# Side-chain changes in a minibinder for a bacterial BFN domain-containing protein

The target was a BFN domain-containing protein from bacteria.

Target sequence: MVLLEVAEVRTEPVSGAAVLLLREVDGRRHLALWIADPEQTAITDAINEDEPVRPFTHDLLARVIAVLCEEEPKCIITKVEDGIWFGELVLGDMRIDARPSDLVALALRLPVPIWCTEEVISTAGILLDAGPEDTVEQFRHFLDDISPDDFGPGPSTSG

Starting binder sequence: SIYEDISLIMEWPKQGPGPKRIRKIRKMLKAFIEDLEEEIAEDPNEYYIEILELSNKLLKLFNEYLNQ

Modelled complex:
Amino acid sequence: MVLLEVAEVRTEPVSGAAVLLLREVDGRRHLALWIADPEQTAITDAINEDEPVRPFTHDLLARVIAVLCEEEPKCIITKVEDGIWFGELVLGDMRIDARPSDLVALALRLPVPIWCTEEVISTAGILLDAGPEDTVEQFRHFLDDISPDDFGPGPSTSG
Amino acid sequence: SIYEDISLIMEWPKQGPGPKRIRKIRKMLKAFIEDLEEEIAEDPNEYYIEILELSNKLLKLFNEYLNQ
Repeated sequence: MVLLEVAEVRTEPVSGAAVLLLREVDGRRHLALWIADPEQTAITDAINEDEPVRPFTHDLLARVIAVLCEEEPKCIITKVEDGIWFGELVLGDMRIDARPSDLVALALRLPVPIWCTEEVISTAGILLDAGPEDTVEQFRHFLDDISPDDFGPGPSTSG
Repeated sequence: SIYEDISLIMEWPKQGPGPKRIRKIRKMLKAFIEDLEEEIAEDPNEYYIEILELSNKLLKLFNEYLNQ
């Protein structure tokens, strides 16, 4: 298991896009998860300790877990498969599937550590402090491997 | 930084994007290209120039996906 911390929620002001950056506590690798607006708000409210305007759901869930669970909960990012991120909330002997964005929002409120498997960090981890040459090489390789079909089911039909 | 920004852009298509997300990242890529062109104009840098070329290729792929 690899311990993670929330490094940043980075919002691009023109597009409104957001990325959740989780960094390896005892290393240099990051996980970069692109998140939707509701998850962004849930995570940023927790990080900034702002009074939540909306995500009552994560606040309520954290309170329910704190009241009912005698053992410390575990929030684990377990797998990345075909661009889909998987996680588990571990409550004693029970494991409940959850989106990693929800697990991060919950972990910040409990609070509990955020974990990932070695497989996740090995396959999806990136170095954001890579040098210029390595970054350019990675970008070249990325473009050689990608096609529009990798962007998901899209408007490539004659419509 | 320029290098961090493009590294994050490379992660977006891998996370199940649809047309709405691709429109957002294309907008971000266009802004990135404009900033990069300004940096090159002030101080030509061979790595920035290559990143600009690759970014224009990526923009073309986004446009093809979106029928632009």

Every structure and every effect on binding described here was computed, and none was measured.

## Variant 1: Glu4→Thr + Leu54→Ala

In the starting binder, Glu4 formed a salt bridge with target Arg10 and touched Leu128, while Leu54 lay against the target's Phe139, Arg140 and Leu143. The predicted effect was negative, so the starting design remained the parent. Thr4 only grazed its neighbors, and Ala54 reached just Phe139. Losing a charge pair, losing hydrophobic bulk, or both could have been responsible.

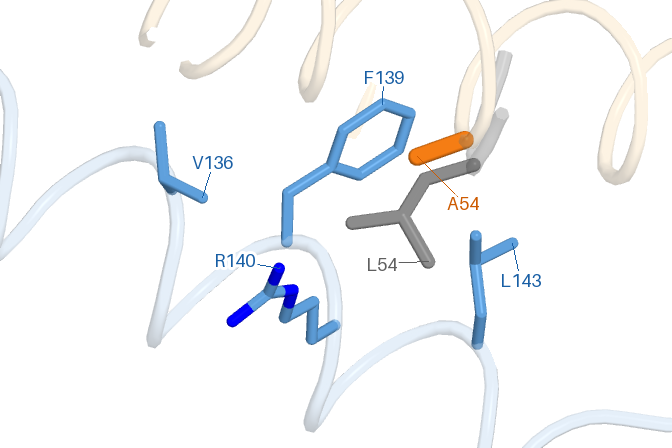
Leu54→Ala is shown beside target Val136, Phe139, Arg140 and Leu143, with the old side chain gray, the new one orange and target residues blue. Dashes in these pictures mark polar contacts in a single prediction; only those that persist from model to model count as bonds in the text.

## Variant 2: Ser7→Thr + Met10→Arg + Pro13→Ala + Ala31→Ser

Binder Ser7 brushed target Leu128 and Thr135, Met10 rested on Gln138, Phe139 and Phe142, and Pro13 touched Phe142, Ile146 and Phe151. Binder Ala31 had no stable partner. These changes were expected to help greatly, and the variant became the parent.

The binder's new Arg10 kept methionine's contacts and added a hydrogen bond to target Gln138. Thr7 settled against target Leu128, Ala13 retained only Phe151, and Ser31 stayed unengaged. Arginine can lay its aliphatic stem on aromatic rings while its tip donates hydrogen bonds, and alanine suits a helix better than proline. Either may have contributed.

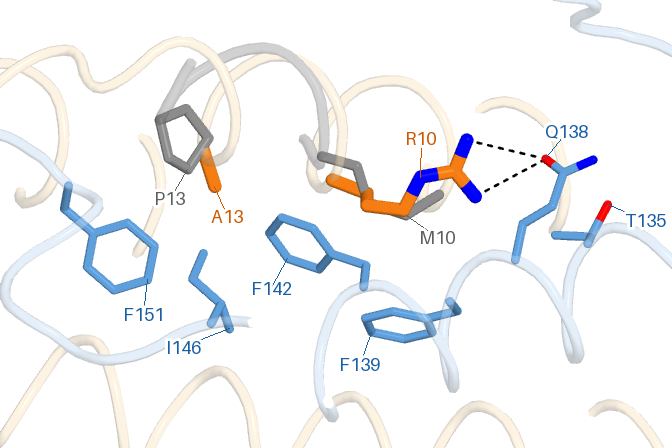
Met10→Arg and Pro13→Ala are shown with target Gln138, Phe139, Phe142, Ile146 and Phe151.

## Variant 3: Leu8→Ser + Ala13→Ile

Binder Leu8 sat against target Leu21 and Leu128, and Ala13 against Phe151. The predicted effect was strongly negative, and the parent was kept. The binder could no longer be placed reliably on the target. Serine may have left a hydrophobic patch uncovered, or branched isoleucine may have crowded a tight site.

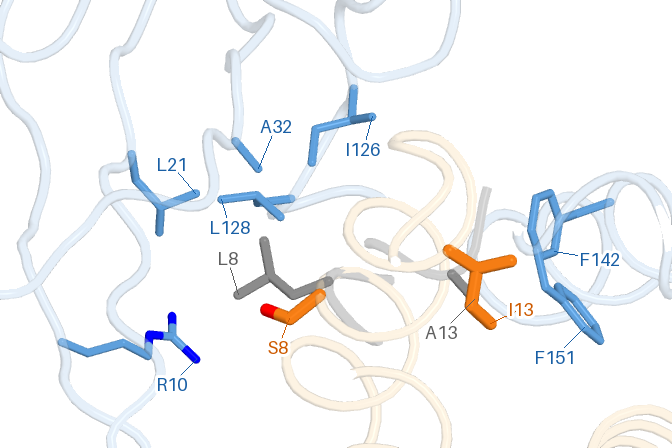
Leu8→Ser and Ala13→Ile appear with target Leu21, Leu128, Phe142 and Phe151.

## Variant 4: Thr7→Trp + Lys14→Val

The parent's Thr7 touched target Leu128, and its Lys14 lay on Phe142. This pair was expected to hurt badly and was dropped. Yet Trp7 spread across target Ile126, Leu127, Leu128 and Gln138 and hydrogen-bonded to the Leu127 backbone, while Val14 still met Phe142. The contacts did not explain the loss, a reminder that touching more of the target need not improve a design.

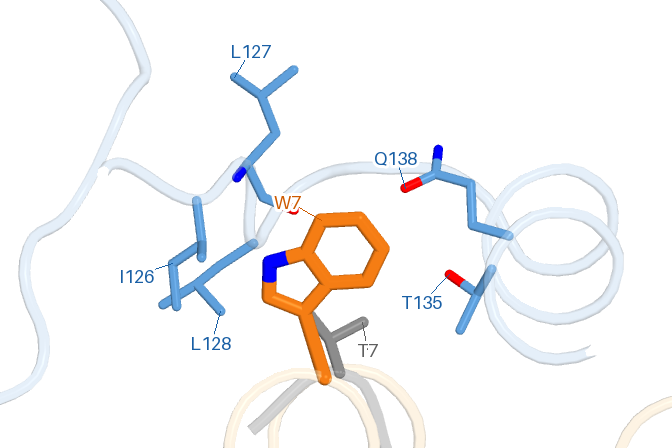
Thr7→Trp is shown among target Ile126, Leu127, Leu128 and Gln138.

## Variant 5: Thr7→Ile + Gly18→Lys

Binder Thr7 contacted target Leu128, and Gly18, in the loop after the first helix, made a backbone hydrogen bond with Phe151. The predicted effect was negative, leaving the parent in place. Ile7 reached target Leu128 and Thr135, but Lys18 lost the hydrogen bond, and binder Arg10 no longer lay on Gln138 and Phe139. Glycine permits backbone angles that lysine disfavors, so the loop may have lost a useful shape.

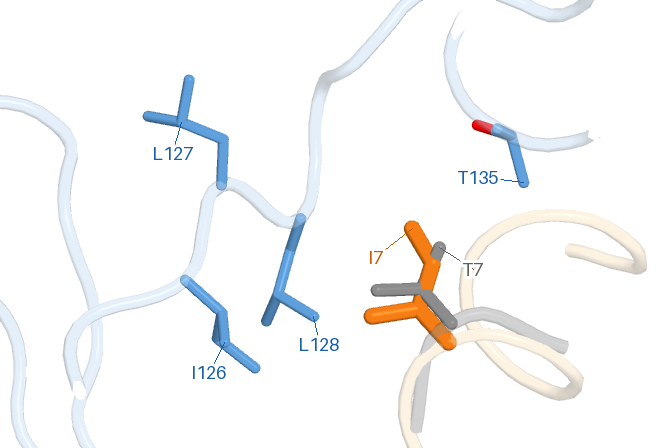
Thr7→Ile is drawn with target Ile126, Leu127, Leu128 and Thr135.

## Variant 6: Leu58→Lys + Phe62→Leu

On the binder's third helix, Leu58 covered target Phe139 and Leu143, and Phe62 met Phe151. The changes were expected to hurt severely and were not kept. No dependable binding arrangement emerged. Burying a charge among hydrophobic residues was a plausible cause, though the loss of the aromatic ring at position 62 could also have mattered.

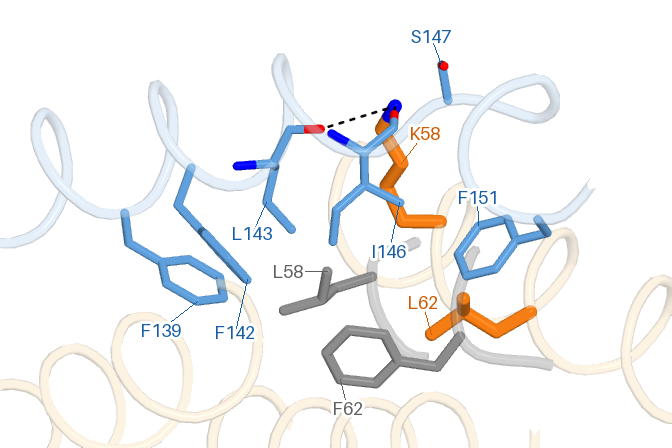
Leu58→Lys and Phe62→Leu are shown with target Phe139, Phe142, Leu143 and Phe151.

## Variant 7: Pro17→Arg + Ile25→Val

Binder Pro17 only skimmed target Phe151, and Ile25 had no lasting contact. The predicted effect was positive, and this variant became the parent. Arg17 hydrogen-bonded to the backbones of target Asp82 and Asp150, Val25 touched Trp34, and binder Gln15 gained a hydrogen bond to the Trp34 backbone. The gain may have come from these contacts or from freeing the loop of proline's rigid ring.

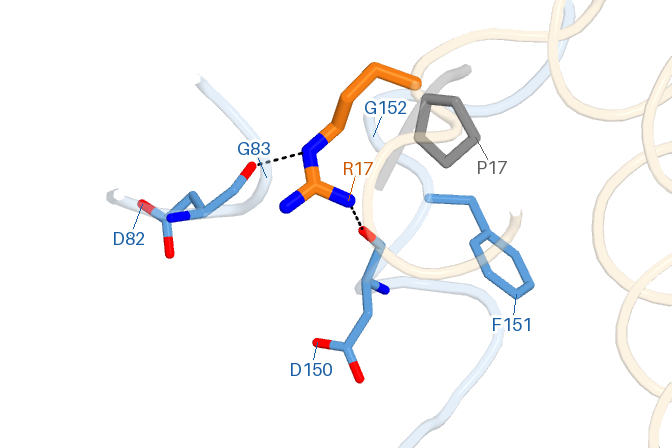
Pro17→Arg is shown near target Asp82, Asp150 and Phe151.

## Variant 8: Arg10→Gly + Lys14→Tyr

Binder Arg10 hydrogen-bonded to target Gln138 and, like Lys14, leaned on Phe142. Replacing both was expected to hurt, so the parent stood. Tyr14 kept the contact with target Phe142, but Gly10 had little reach toward Phe139 or Phe142 and lost the hydrogen bond. Glycine probably left this surface exposed and may also have loosened the helix.

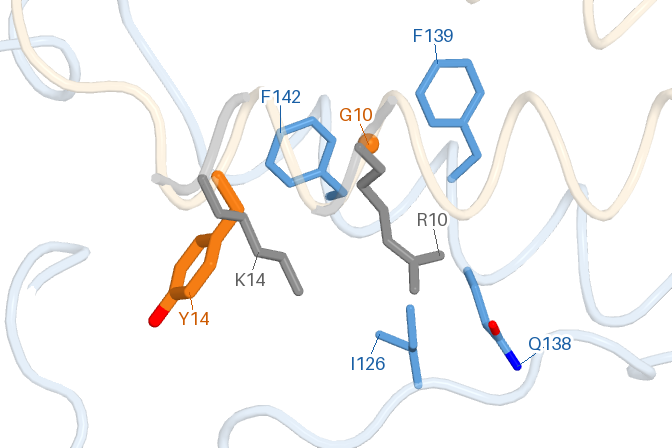
Arg10→Gly and Lys14→Tyr appear beside target Gln138, Phe139 and Phe142.

## Variant 9: Trp12→Ile + Gly16→Ala

Binder Trp12 lay against target Glu12, Val19 and Trp34, while Gly16 made only glancing contact with Trp34 and Phe151. The pair was expected to help and was carried forward as the parent.

Ile12 kept target Val19 and Trp34, and Ala16 remained marginal. Binder Arg10 regained its packing against target Gln138 and Phe139, and Arg17 settled on Phe151, although Gln15 lost a hydrogen bond to Trp85. A more compact residue at position 12 may have seated the helix better, or alanine may have steadied the loop.

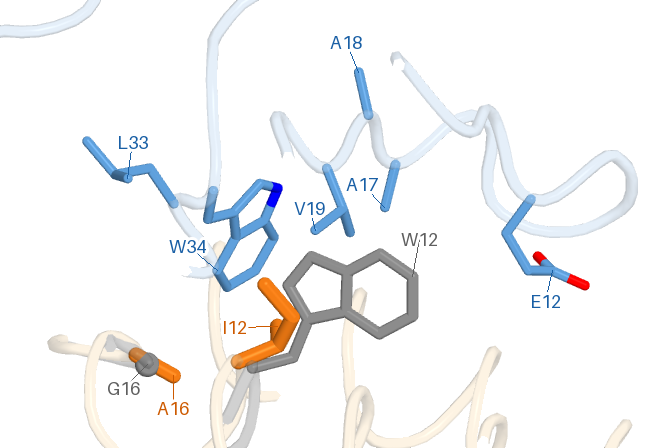
Trp12→Ile and Gly16→Ala are shown with target Glu12, Val19 and Trp34.

## Variant 10: Lys24→Ile + Lys57→Arg

The binder's Lys24 touched target Ser15, Ala17 and Trp34, and its Lys57 grazed Leu143. The predicted effect was neutral, and the parent was retained. Ile24 held only target Trp34, whereas Arg57 lay on Leu143 and formed a salt bridge with Asp144. The gains and losses may have cancelled, or both may have been minor.

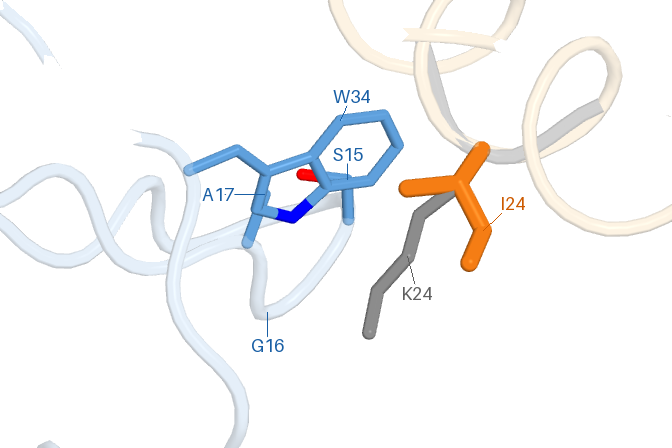
Lys24→Ile is drawn beside target Ser15, Ala17 and Trp34.

## Variant 11: Ile6→His + Ala16→Val + Arg17→Trp + Lys27→Glu

Binder Ile6 rested on target Phe139, and Ala16 brushed Trp34 and Phe151. Arg17 bonded to the target's Asp82 and Asp150 backbones and touched Phe151, while Lys27 lay on Val14 and Ser15. The predicted effect was strongly negative, and the variant was discarded. Its position on the target became uncertain. Extra bulk in the loop, a polar group against target Phe139 and the charge reversal were all possible causes.

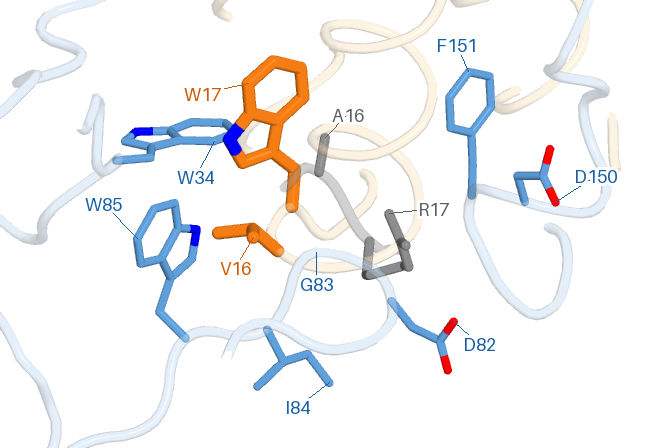
Ala16→Val and Arg17→Trp, laid onto the parent's pose, are shown with target Trp34, Asp82, Asp150 and Phe151.

## Variant 12: Ile12→Val + Leu61→Phe

Binder Ile12 contacted target Val19 and Trp34, and Leu61 contacted Ile146 and Pro148. These changes were expected neither to help nor to hurt, so the parent stayed. Val12 kept only target Trp34, while Phe61 added Ser147 and Phe151, and binder Tyr65 slipped off Pro148. Both sites seemed to tolerate a modest change in hydrophobic size, unless opposite effects cancelled.

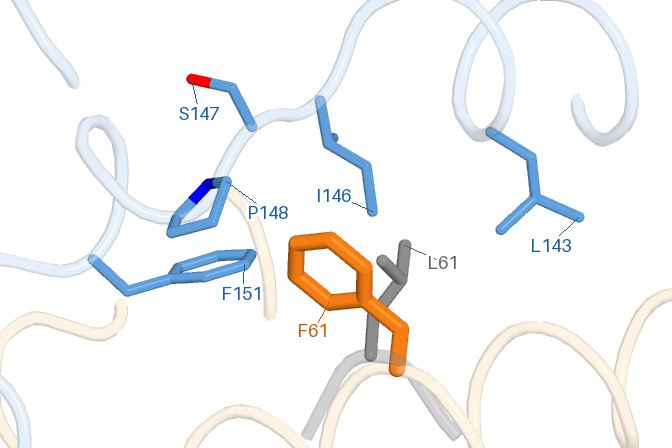
Leu61→Phe is shown against target Ile146, Ser147, Pro148 and Phe151.

## Variant 13: Arg17→Met + Tyr47→Phe

Binder Arg17 linked the target's Asp82 and Asp150 backbones and lay on Phe151. Binder Tyr47 covered target Pro132, Glu133 and Val136. Predicted binding was essentially unchanged, and the parent was kept. Met17 retained target Phe151 without the hydrogen bonds, and Phe47 preserved tyrosine's contacts. Neither arginine's polar tip nor tyrosine's hydroxyl appeared essential.

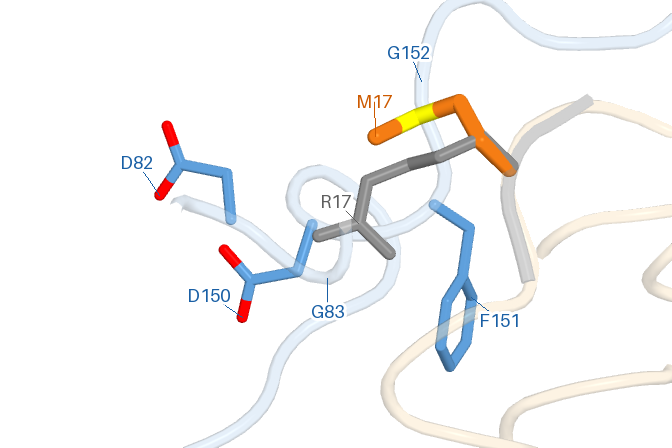
Arg17→Met appears with target Asp82, Asp150 and Phe151.

## Variant 14: Ile6→Phe + Leu54→Phe

Binder Ile6 and Leu54 both met target Phe139, with Leu54 also touching Arg140 and Leu143. The aromatic replacements were expected to hurt and were not adopted. Both rings kept those contacts, and Phe54 added target Val136. However, binder Tyr47 lost Val136, and Glu50 lost its salt bridge to target Arg140. The larger rings may have displaced their neighbors. Taken with variant 1, this suggested that leucine was about the right size at position 54, though neither variant changed it alone.

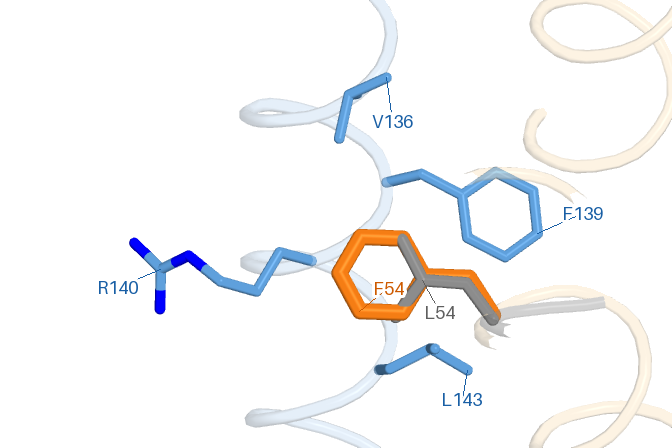
Leu54→Phe is shown with target Val136, Phe139, Arg140 and Leu143.

## Variant 15: Glu4→Arg + Arg17→His + Tyr47→Phe + Tyr65→Leu

Binder Glu4 paired with target Arg10 and touched Leu128, Arg17 engaged Asp82, Asp150 and Phe151, and Tyr47 covered Pro132, Glu133 and Val136. Binder Tyr65 lay along target Pro148, Phe151, Pro153 and Gly154, hydrogen-bonding to the backbone there. The predicted effect was about neutral, so the parent remained.

Arg4 found a new salt bridge with target Glu8, and His17 kept the Asp82 backbone bond and touched Ile84. Phe47 matched tyrosine's contacts, and Leu65 held target Pro148 and Phe151. Substitute partners and retained hydrophobic contacts may have made up for the losses.

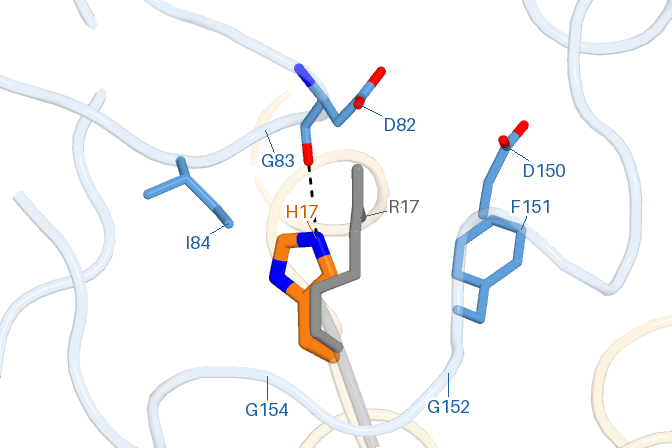
Arg17→His is drawn with target Asp82, Ile84, Asp150 and Phe151.

## Variant 16: Ile12→Met + Gln15→Val

Binder Ile12 touched target Val19 and Trp34. Binder Gln15 hydrogen-bonded to the backbones of target Ala32 and Trp34 and lay against Leu33 and Trp85. The predicted effect was negative, and the changes were dropped. Met12 kept isoleucine's partners, but Val15 made no stable contact, and binder Glu4 and Leu8 lost their hold on target Arg10. The likelier cause was the loss of glutamine's amide, which can pair with the edge of a strand as valine's side chain cannot.

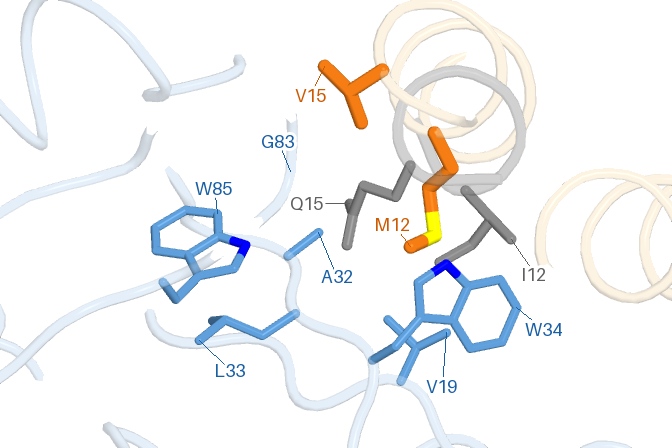
Ile12→Met and Gln15→Val are shown with target Val19, Ala32, Leu33, Trp34 and Trp85.

## Variant 17: Glu4→Val + Gln15→Trp + Lys24→Gln + Glu50→Tyr

Binder Glu4 and Glu50 formed salt bridges with target Arg10 and Arg140, respectively. Gln15 bonded to the target's Ala32 and Trp34 backbones, and Lys24 touched Ser15, Ala17 and Trp34. This set was expected to hurt, and the parent was kept.

Both salt bridges disappeared, and Gln24 held only target Trp34. Trp15 gave up the backbone bonds and lay instead against target Val80, Gly83, Thr123 and Ala124. The new hydrophobic contacts apparently did not repay the polar ones lost.

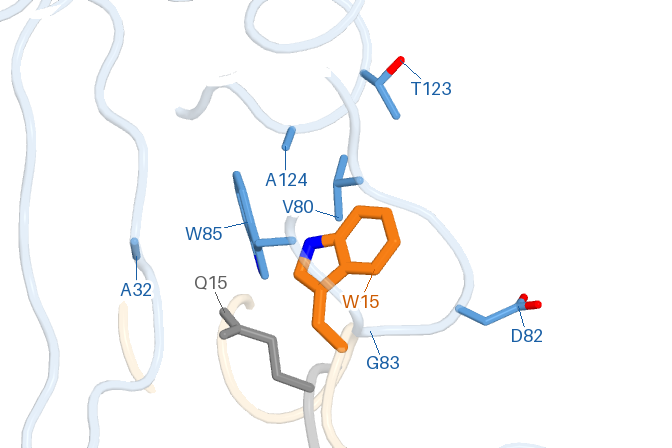
Gln15→Trp appears among target Ala32, Val80, Gly83, Thr123 and Ala124.

## The best design and what the target favors

Variant 9 was the best design, with a confidently modelled interface and a large predicted improvement over the start. It carried Ser7→Thr + Met10→Arg + Trp12→Ile + Pro13→Ala + Gly16→Ala + Pro17→Arg + Ile25→Val + Ala31→Ser.

Final binder sequence: SIYEDITLIREIAKQARGPKRIRKVRKMLKSFIEDLEEEIAEDPNEYYIEILELSNKLLKLFNEYLNQ

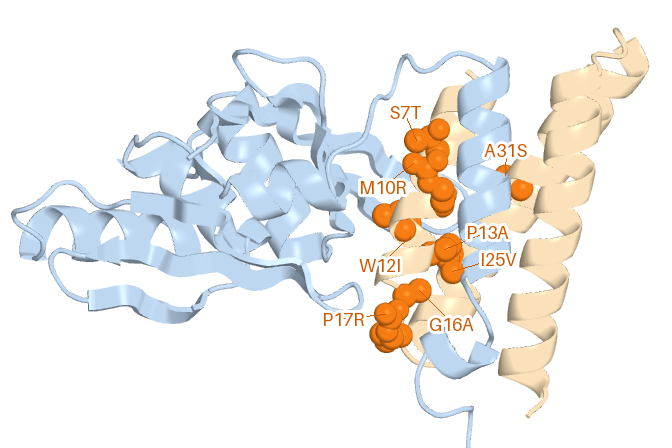
The final complex is shown with the target pale blue, the binder pale orange and the side chains that differ from the start as orange spheres.

Because changes always came in groups, the preference at any single position remained an inference. The predictions favored hydrophobic cover for the target's Phe139, Phe142, Leu143 and Phe151, supplied by binder Ile6, Leu54, Leu58 and Phe62, along with the stem of Arg10. They also favored binder Leu8 against target Leu128, a compact aliphatic residue at position 12 against Trp34, and small residues at positions 7, 13 and 16.

Among polar contacts, the predictions favored binder Gln15 bonded to the target strand, Gly18 bonded to the Phe151 backbone, and Arg10 reaching target Gln138. They also favored binder Glu50 opposite target Arg140, and a side chain of either charge at position 4 that could find a salt-bridge partner. Binder position 17 accepted arginine, methionine or histidine, position 47 either tyrosine or phenylalanine, and positions 61 and 65 aliphatic or aromatic residues.

The predictions argued against placing charged or polar groups on the hydrophobic patches, cutting binder positions 8, 10 or 54 down to small residues, enlarging snugly fitting side chains, and trading the hydrogen bonds of binder Gln15 for hydrophobic bulk.